Substitutions in a minibinder against a pyridoxamine 5'-phosphate oxidase family protein

The target is a pyridoxamine 5'-phosphate oxidase family protein from Amycolatopsis alkalitolerans. Its binding site consists mainly of beta strands, with one adjoining loop. All structures and binding effects described here are model predictions, and experiments might show otherwise.

Target sequence: MLDQSGLEILSRDECLTLLATGRVGRIVFTAGGLPAVEPVKFVCERGALWFPAQTGTDLLGAAEDGVVAFEADEFDAGLSGGWWVTVLGRAVVAEGCDLPRRRPDLSWPEFAEDAQCVRLPIEVVSGRRVKR

Starting binder sequence: MTIAELADAFLENQIKKVKDPKIKDFLSKMQKEVQKAIKEGKDVKELIKKYLKEKLKKFGNKGGGLIHMFAIFIKMQ

Predicted starting complex, target first:
């Protein structure tokens, strides 16, 4: 199915498959009455997005049982193909997410600096893909 | 959770954090209508649009971190 711009509308399963390949996304939230956007490295697993948030940051504060949005994308060179996925969910601080073990190919300096793990259940998801 | 349930949870969280009593009252009124829509099985798209317009009229840029989340709730329905 295509949207008004001719982009492929993705199913939930297609969105989750693409998110599983992703490395960096952006958390969109509210902090101090202002819009905030913060890039995060993440893992998509068990119906959720998992990412670090450092103690004392606005991101962690928003992730303490708060509703946030998330966006991830990937595009090829020349921007002729790619996808993006948006998620809404109620984030919680989770214990033992073990991001360095799950994605050892990524750098996780946050955990050397007193980070906590956030679980963002993929409650609502919407995605698009550039049709070739 | 549905978009309506997420909106309710967002409002609950923001009501606790907001200090301005006029904005707190505005969010509380919005939350009551969202909760009613949930009970009645109605979607909340037009309701959120209504409150987005009222927020802009009454408060302008105060509590600007609400407008982007309202817009996302609308868009993802």
């Amino acid at each position: 199915m295509l949207d008004q711009s001719g982009l492929e509308i993705l199913s939930r399963d297609e969105c989750l498959t693409l998110l599983a390949t992703g490395r960096v996304g952006r958390i969109v939230f509210t902090a101090g009455g202002l819009p905030a956007v913060e890039p995060v490295k993440f893992v998509c697993e068990r119906g959720a997005l998992w990412f670090p948030a450092q103690t004392g940051t606005d991101l962690l504060g928003a992730a303490e049982d708060g509703v946030v949005a998330f966006e991830a994308d990937e595009f090829d060179a020349g921007l002729s193909g790619g996808w993006w996925v948006t998620v809404l969910g109620r984030a919680v601080v989770a214990e033992g997410c073990d991001l360095p073990r799950r994605r050892p190919d990524l750098s996780w300096p946050e955990f050397a600096e007193d980070a906590q793990c956030v679980r963002l259940p993929i409650e609502v998801v919407s995605g698009r893909r550039v049709k070739r | 959770m549905t978009i309506a349930e997420l909106a309710d949870a967002f409002l609950e969280n923001q009501i606790k954090k907001v200090k301005d009593p006029k904005i707190k009252d505005f969010l509380s009124k919005m939350q009551k209508e969202v909760q009613k829509a949930i009970k009645e099985g109605k979607d909340v798209k037009e309701l959120i649009k209504k409150y987005l317009k009222e927020k802009l009229k009454k408060f302008g840029n105060k509590g600007g971190g609400l407008i982007h989340m309202f817009a996302i709730f609308i868009k993802m329905q």

The 77-residue binder meets the site through its N-terminus and its first and fourth helices. The N-terminus and first helix reach target residues including Val67, Leu88, Arg90 and Glu123, while the fourth helix runs from the target's Gly33 loop to its Val125. Each trial makes substitutions in the working design, the best binder up to that point, and is compared with it.

Trial 1 changes Ile3 to Trp and Ala9 to Asp, and the variant ranks worse. Trp3 keeps the contact with target Val124, and Asp9 adds a salt bridge to target Arg90. However, binder Gly64 and Gly65 lose hydrogen bonds to target Gly33 and Thr30, respectively, which may outweigh the new charge pair.

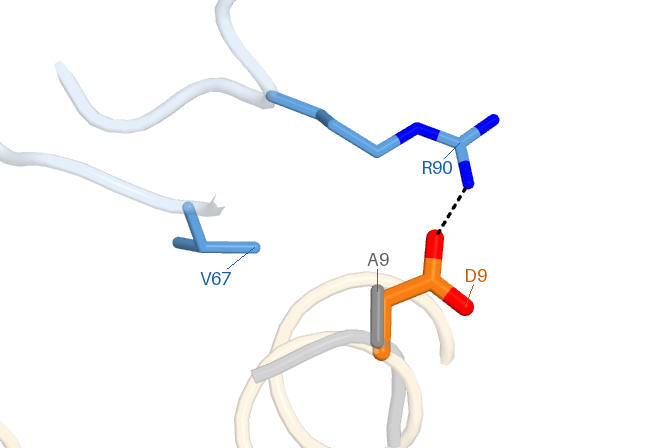
Ala9 to Asp near target Val67 and Arg90, with the old side chain gray, the new one orange and target residues blue. These views use one predicted model apiece and draw its polar contacts as dashes; the description keeps to bonds found in a majority of the models.

In trial 2, Gly63 to Asn, Gly64 to Phe, Gly65 to Leu and Phe73 to Met are predicted to weaken binding greatly. No reliable placement of the binder emerges. Its Gly64 and Gly65 had formed backbone hydrogen bonds with target Gly33, a close approach that large side chains could obstruct.

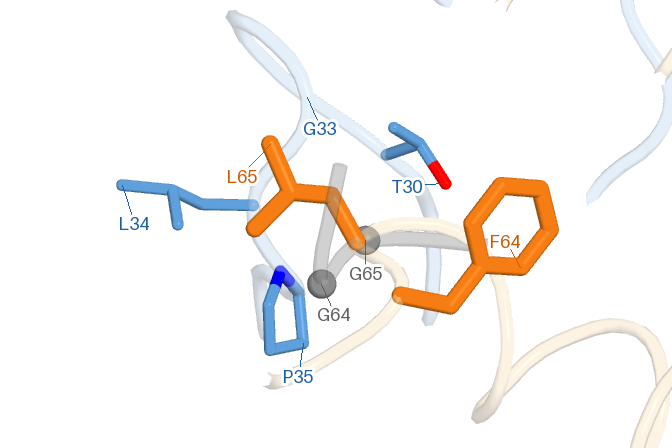
Gly65 to Leu and Gly64 to Phe, with target Thr30, Gly33, Leu34 and Pro35.

Trial 3 pairs Gln14 to Glu with Leu66 to Val and is predicted to strengthen binding. Glu14 rests against target Thr30 as glutamine did, and neither side chain at binder position 66 makes a consistent contact. Binder Asn13 gains a hydrogen bond to the backbone of target Asp65, while Gly64 loses its bond to target Gly33. The benefit may therefore be indirect. Both substitutions enter the working design.

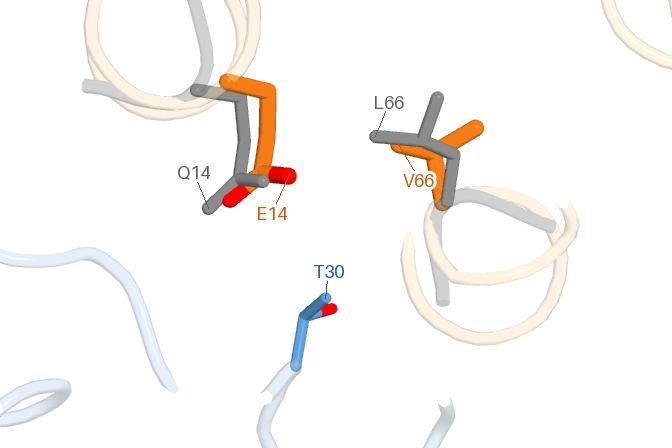
Gln14 to Glu and Leu66 to Val, with target Thr30.

With Met1 to Phe, Ile3 to Leu, Asn13 to Phe and Gly64 to Phe, trial 4 ranks far worse. The rings at 13 and 64 find contacts, around target Asp65 and Pro35 respectively. Yet binder positions 1, 13 and 68 lose their hydrogen bonds, and Leu3 only grazes target Val124. Added nonpolar surface apparently fails to make up for these losses.

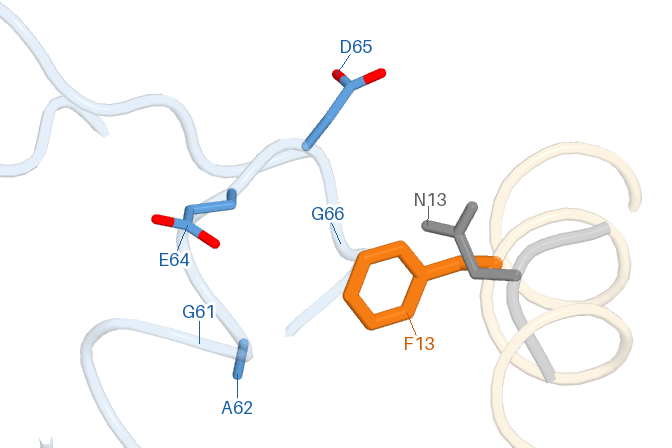
Asn13 to Phe beside target Gly61, Ala62, Glu64, Asp65 and Gly66.

Trial 5 combines Met1 to Tyr, Gly65 to Tyr, His68 to Ala and Met69 to Ile. Predicted binding is much weaker, and the binder's position becomes uncertain. Tyrosine may crowd the target's Gly33 loop, and alanine cannot reproduce the histidine's hydrogen bond to the backbone of target Phe29.

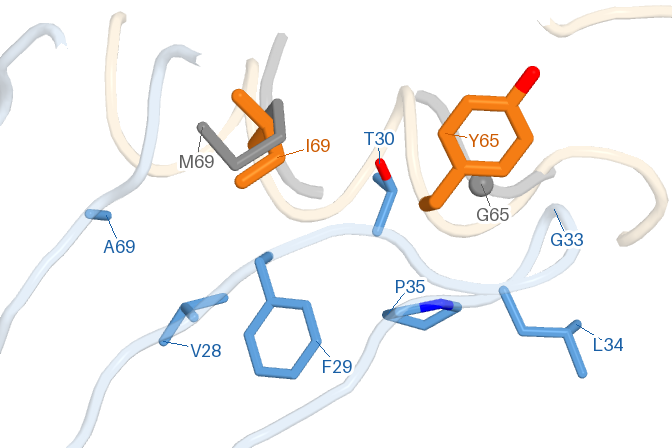
Gly65 to Tyr and Met69 to Ile, with target Val28 to Thr30, Gly33 to Pro35 and Ala69.

Leu6 to Tyr, Phe10 to Met, His68 to Thr and Phe73 to Gln make up trial 6, which ranks far worse. The model cannot settle on a complex. Binder Leu6, Phe10 and Phe73 all lay against target Val67, so reshaping them together and adding polar groups plausibly disrupts a shared hydrophobic patch.

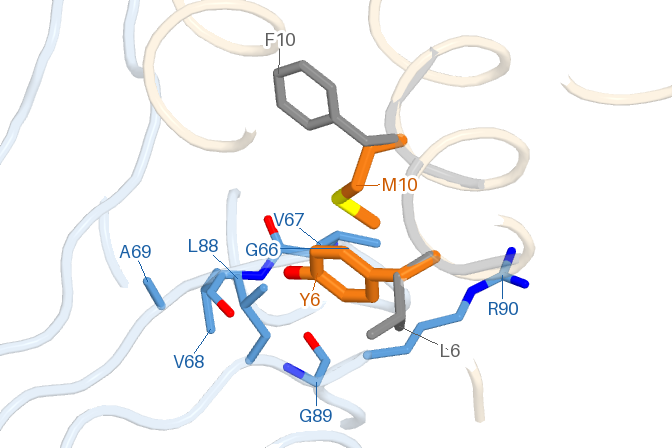
Leu6 to Tyr and Phe10 to Met, overlaid on the earlier design's pose, with target Gly66 to Ala69 and Leu88 to Arg90.

Trial 7 introduces Phe10 to Leu, Gly64 to Leu, His68 to Arg and Phe73 to Gln, with a large predicted loss of binding. The bound arrangement is again unresolved. Both aromatic rings covering target Val67 are gone, and glutamine is probably a poor partner for target Leu88, although no substitution is tested alone.

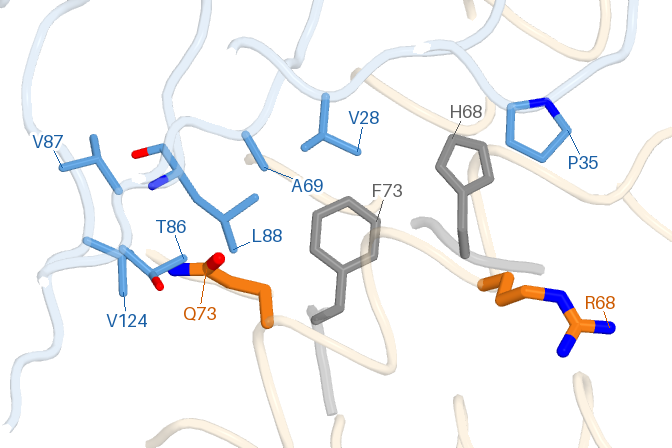
Phe73 to Gln and His68 to Arg, overlaid on the earlier design's pose, with target residues including Pro35, Ala69 and Leu88.

Trial 8, Lys29 to Glu with Gly64 to Ala, ranks worse. Binder position 29 lies away from the interface, and Ala64 only brushes target Gly33 and Pro35, as glycine did. The decline may reflect losses nearby: binder His68 gives up its contacts with target Phe29 and Thr30, and Met69 leaves target Val67.

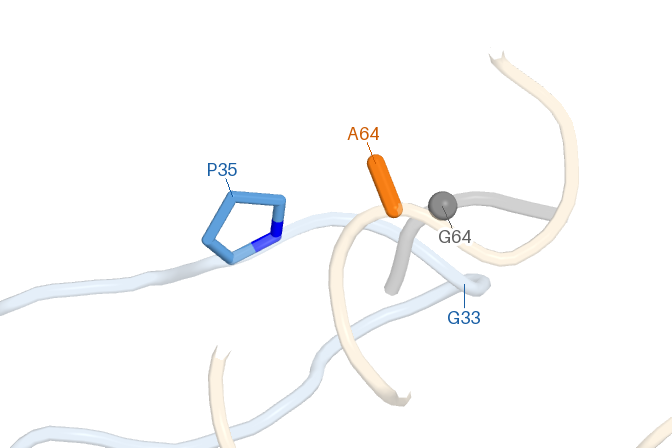
Gly64 to Ala beside target Gly33 and Pro35.

In trial 9, Ile3 to Val, Gly64 to Ala, Ala71 to Arg and Gln77 to Ala together rank better. Val3 retains target Val124, Ala64 restores the backbone hydrogen bond to target Gly33, and binder Met76 extends to target Ser126. Arg71 and Ala77 make no lasting contact. Alanine favors helices and may steady the fourth, but it also appeared in trial 8, so its value seems to depend on context. All four substitutions are carried forward.

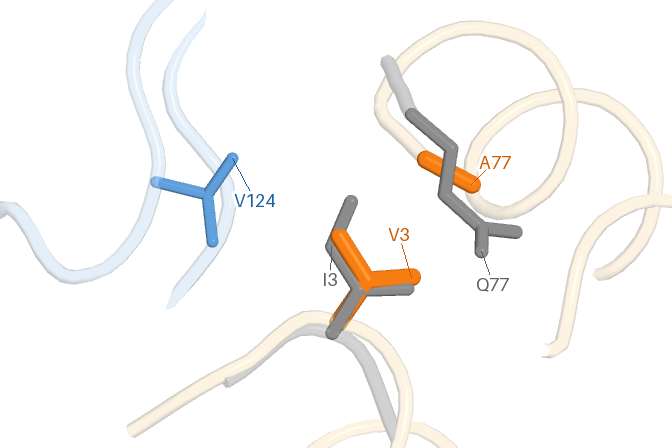
Ile3 to Val and Gln77 to Ala, with target Val124.

Thr2 to Asn and Met76 to Asn, in trial 10, are predicted to weaken binding. Position 2 stays marginal to the interface. Met76 had spread across target Thr86 to Leu88 and Val124 to Ser126, whereas the shorter, polar asparagine offers only a hydrogen bond to Ser126, probably a poor exchange. Binder Met1 also loses its hydrogen bond to target Glu123.

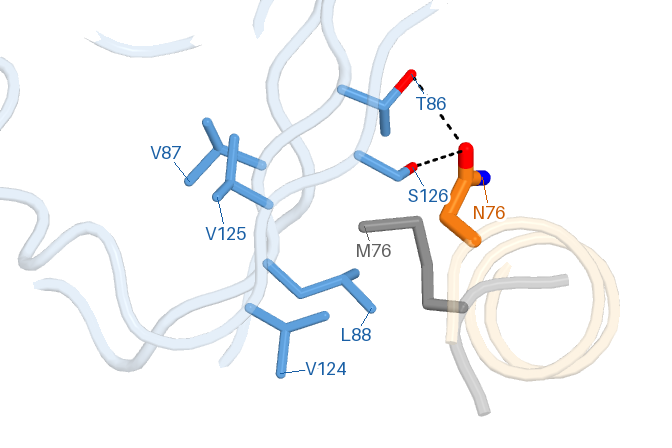
Met76 to Asn, with target Thr86 to Leu88 and Val124 to Ser126.

Trial 11 makes Glu14 to Gln and Val66 to Ile, and the result ranks worse. In the working design Glu14 now hydrogen-bonds to target Thr30, which the neutral glutamine scarcely reaches. Ile66 makes only glancing contacts, and binder Asn13 loses its bond to target Asp65. Together with trial 3, this suggests that Glu14, Val66 or both support that polar contact.

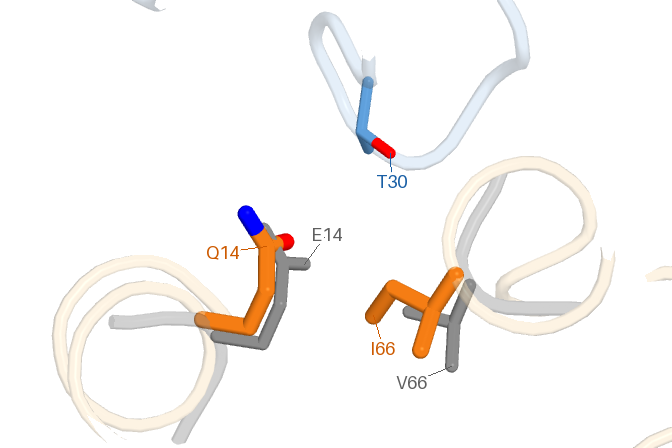
Glu14 to Gln and Val66 to Ile, with target Thr30.

For trial 12, Val3 to Ser, Phe10 to Met, Ile72 to Leu and Phe73 to Leu sharply weaken predicted binding. No dependable binding mode remains. The original residues covered target Val124, Val67, Val28, Ala69 and Leu88. Three replacements are still hydrophobic, which suggests that shape matters as well as nonpolar character.

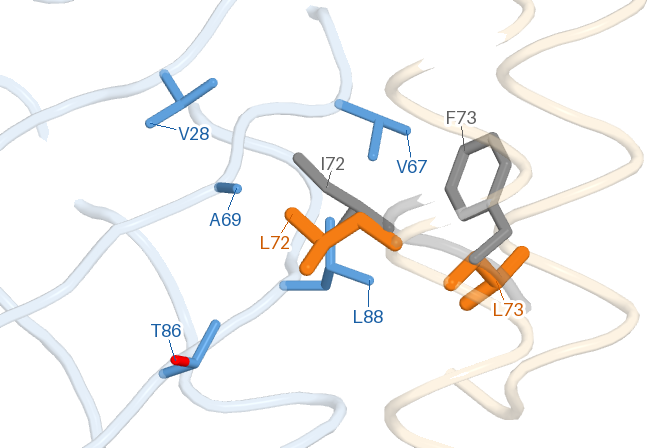
Ile72 to Leu and Phe73 to Leu, with target Val28, Val67, Ala69, Thr86 and Leu88.

Trial 13 changes Met1 to Arg, Ala9 to Met, Gly65 to Phe and Met69 to Leu, and ranks far worse. Arg1 forms a salt bridge with target Glu123 but sits near the like charge of target Arg90, which Met9 still touches. Phe65 loses the backbone hydrogen bond to target Gly33, and Leu69 trades target Val67 and Val68 for Phe29. Any of these could contribute.

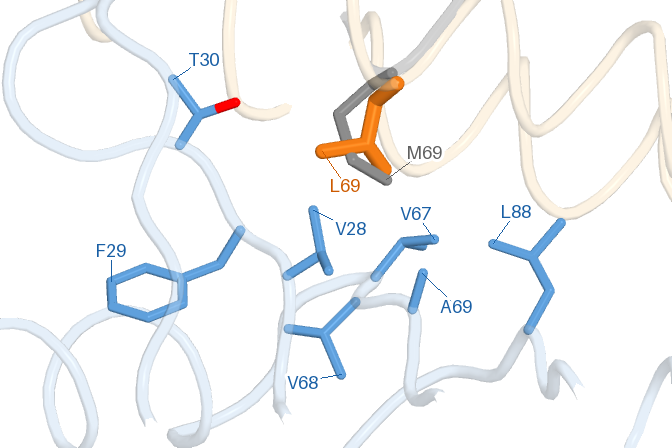
Met69 to Leu, with target Val28 to Thr30, Val67 to Ala69 and Leu88.

In trial 14, Glu46 to Gly and Met76 to Asn weaken predicted binding. Asn76 keeps only target Val124 from the methionine's broad footprint. Gly46 lies outside the interface, though it could loosen the third helix. The agreement with trial 10 points to a need for a long nonpolar side chain at 76.

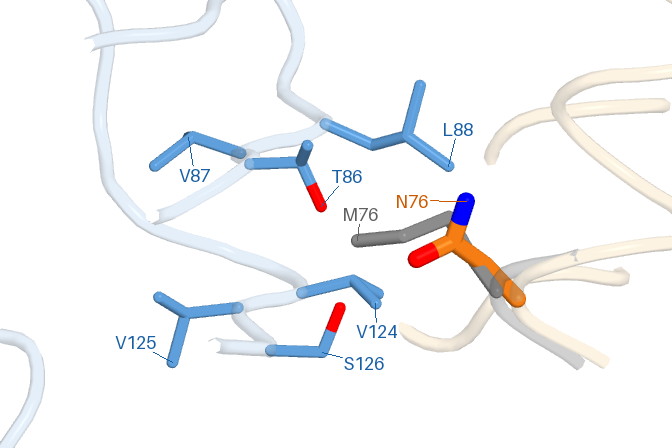
Met76 to Asn against target Thr86 to Leu88 and Val124 to Ser126.

Met1 to Leu, Ala9 to Ser, Glu14 to Arg and Phe73 to Tyr rank far worse in trial 15. The model gives no trustworthy complex, so the cause is unclear. Arginine replaces the carboxylate that bonded to target Thr30, and tyrosine brings a hydroxyl toward nonpolar target Val67 and Leu88.

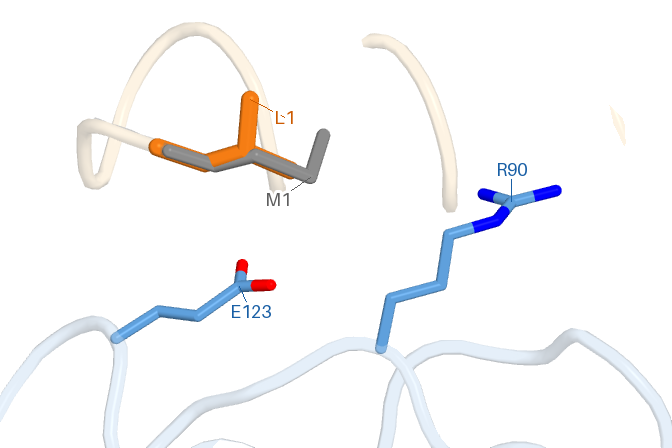
Met1 to Leu beside target Arg90 and Glu123.

Trial 16 brings Met1 to Tyr, Leu6 to Tyr, Ala9 to Lys and His68 to Trp, and predicted binding falls steeply. The binder has no well-defined placement. Every replacement is larger, so crowding is plausible, particularly where Leu6 fitted against target Leu88 and Gly89. Lys9 might also be repelled by target Arg90.

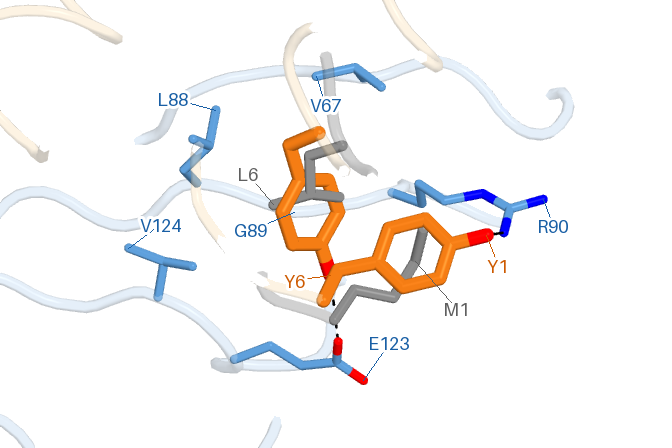
Leu6 to Tyr and Met1 to Tyr, with target Val67, Leu88 to Arg90, Glu123 and Val124.

With Leu6 to Met, Ala9 to Tyr, Asn13 to Met and Phe73 to Gln, trial 17 ranks far worse. The docking is uncertain here too. Methionine cannot supply the asparagine's side-chain hydrogen bond to target Asp65, and glutamine again removes the ring from target Val67 and Leu88.

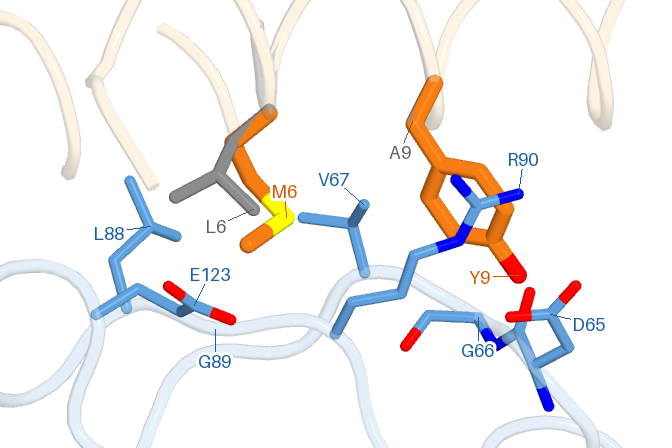
Leu6 to Met and Ala9 to Tyr, overlaid on the earlier design's pose, with target Asp65 to Val67, Leu88 to Arg90 and Glu123.

In trial 18, Ala64 to Thr and Phe73 to Tyr are predicted to weaken binding substantially. Both positions keep their contacts, and binder Met76 loses only target Ser126, so the contacts do not explain the size of the drop. A buried tyrosine hydroxyl or threonine's lower helix propensity could be responsible.

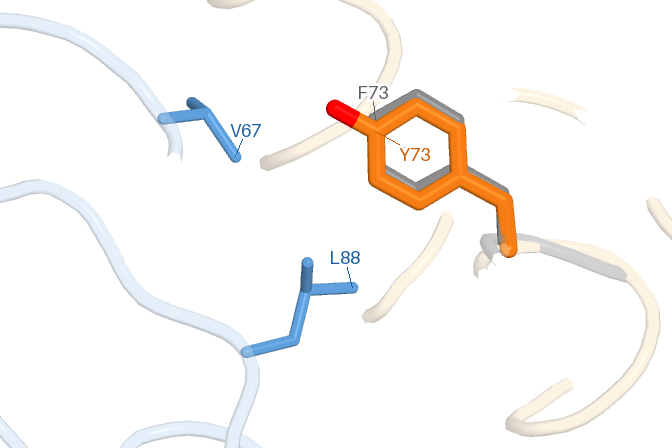
Phe73 to Tyr against target Val67 and Leu88.

The best design overall is that of trial 9, which ranks far better than the start and has a confidently predicted interface. It carries Ile3 to Val, Gln14 to Glu, Gly64 to Ala, Leu66 to Val, Ala71 to Arg and Gln77 to Ala.

Final binder sequence: MTVAELADAFLENEIKKVKDPKIKDFLSKMQKEVQKAIKEGKDVKELIKKYLKEKLKKFGNKGAGVIHMFRIFIKMA

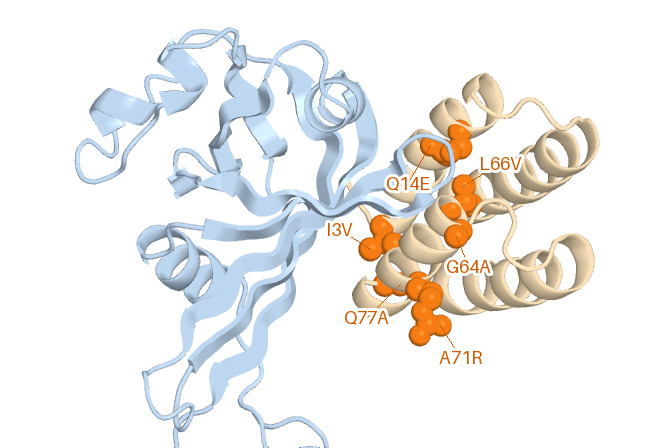
The final complex, with the target pale blue, the binder pale orange and side chains that differ from the start as orange spheres.

The predictions favor a closely fitted hydrophobic face, although grouped substitutions leave individual contributions uncertain. Binder Leu6, Phe10, Met69 and Phe73 surround target Val67, Ile72 covers target Val28 and Ala69, and the long Met76 spans the strands bearing target Leu88 and Val124. Met1, Val3 and the small Ala9 meet the target's Arg90, Glu123 and Val124, and His68 lies against target Pro35. At the edge, the favored binder has hydrogen-bonding side chains, Asn13 for the backbone of target Asp65 and Glu14 for target Thr30, and small residues at 64 and 65 that let its backbone reach target Gly33. The predictions disfavor bulk beside that loop, replacement of Phe73, a short polar residue at 76, and salt bridges gained at the expense of existing contacts.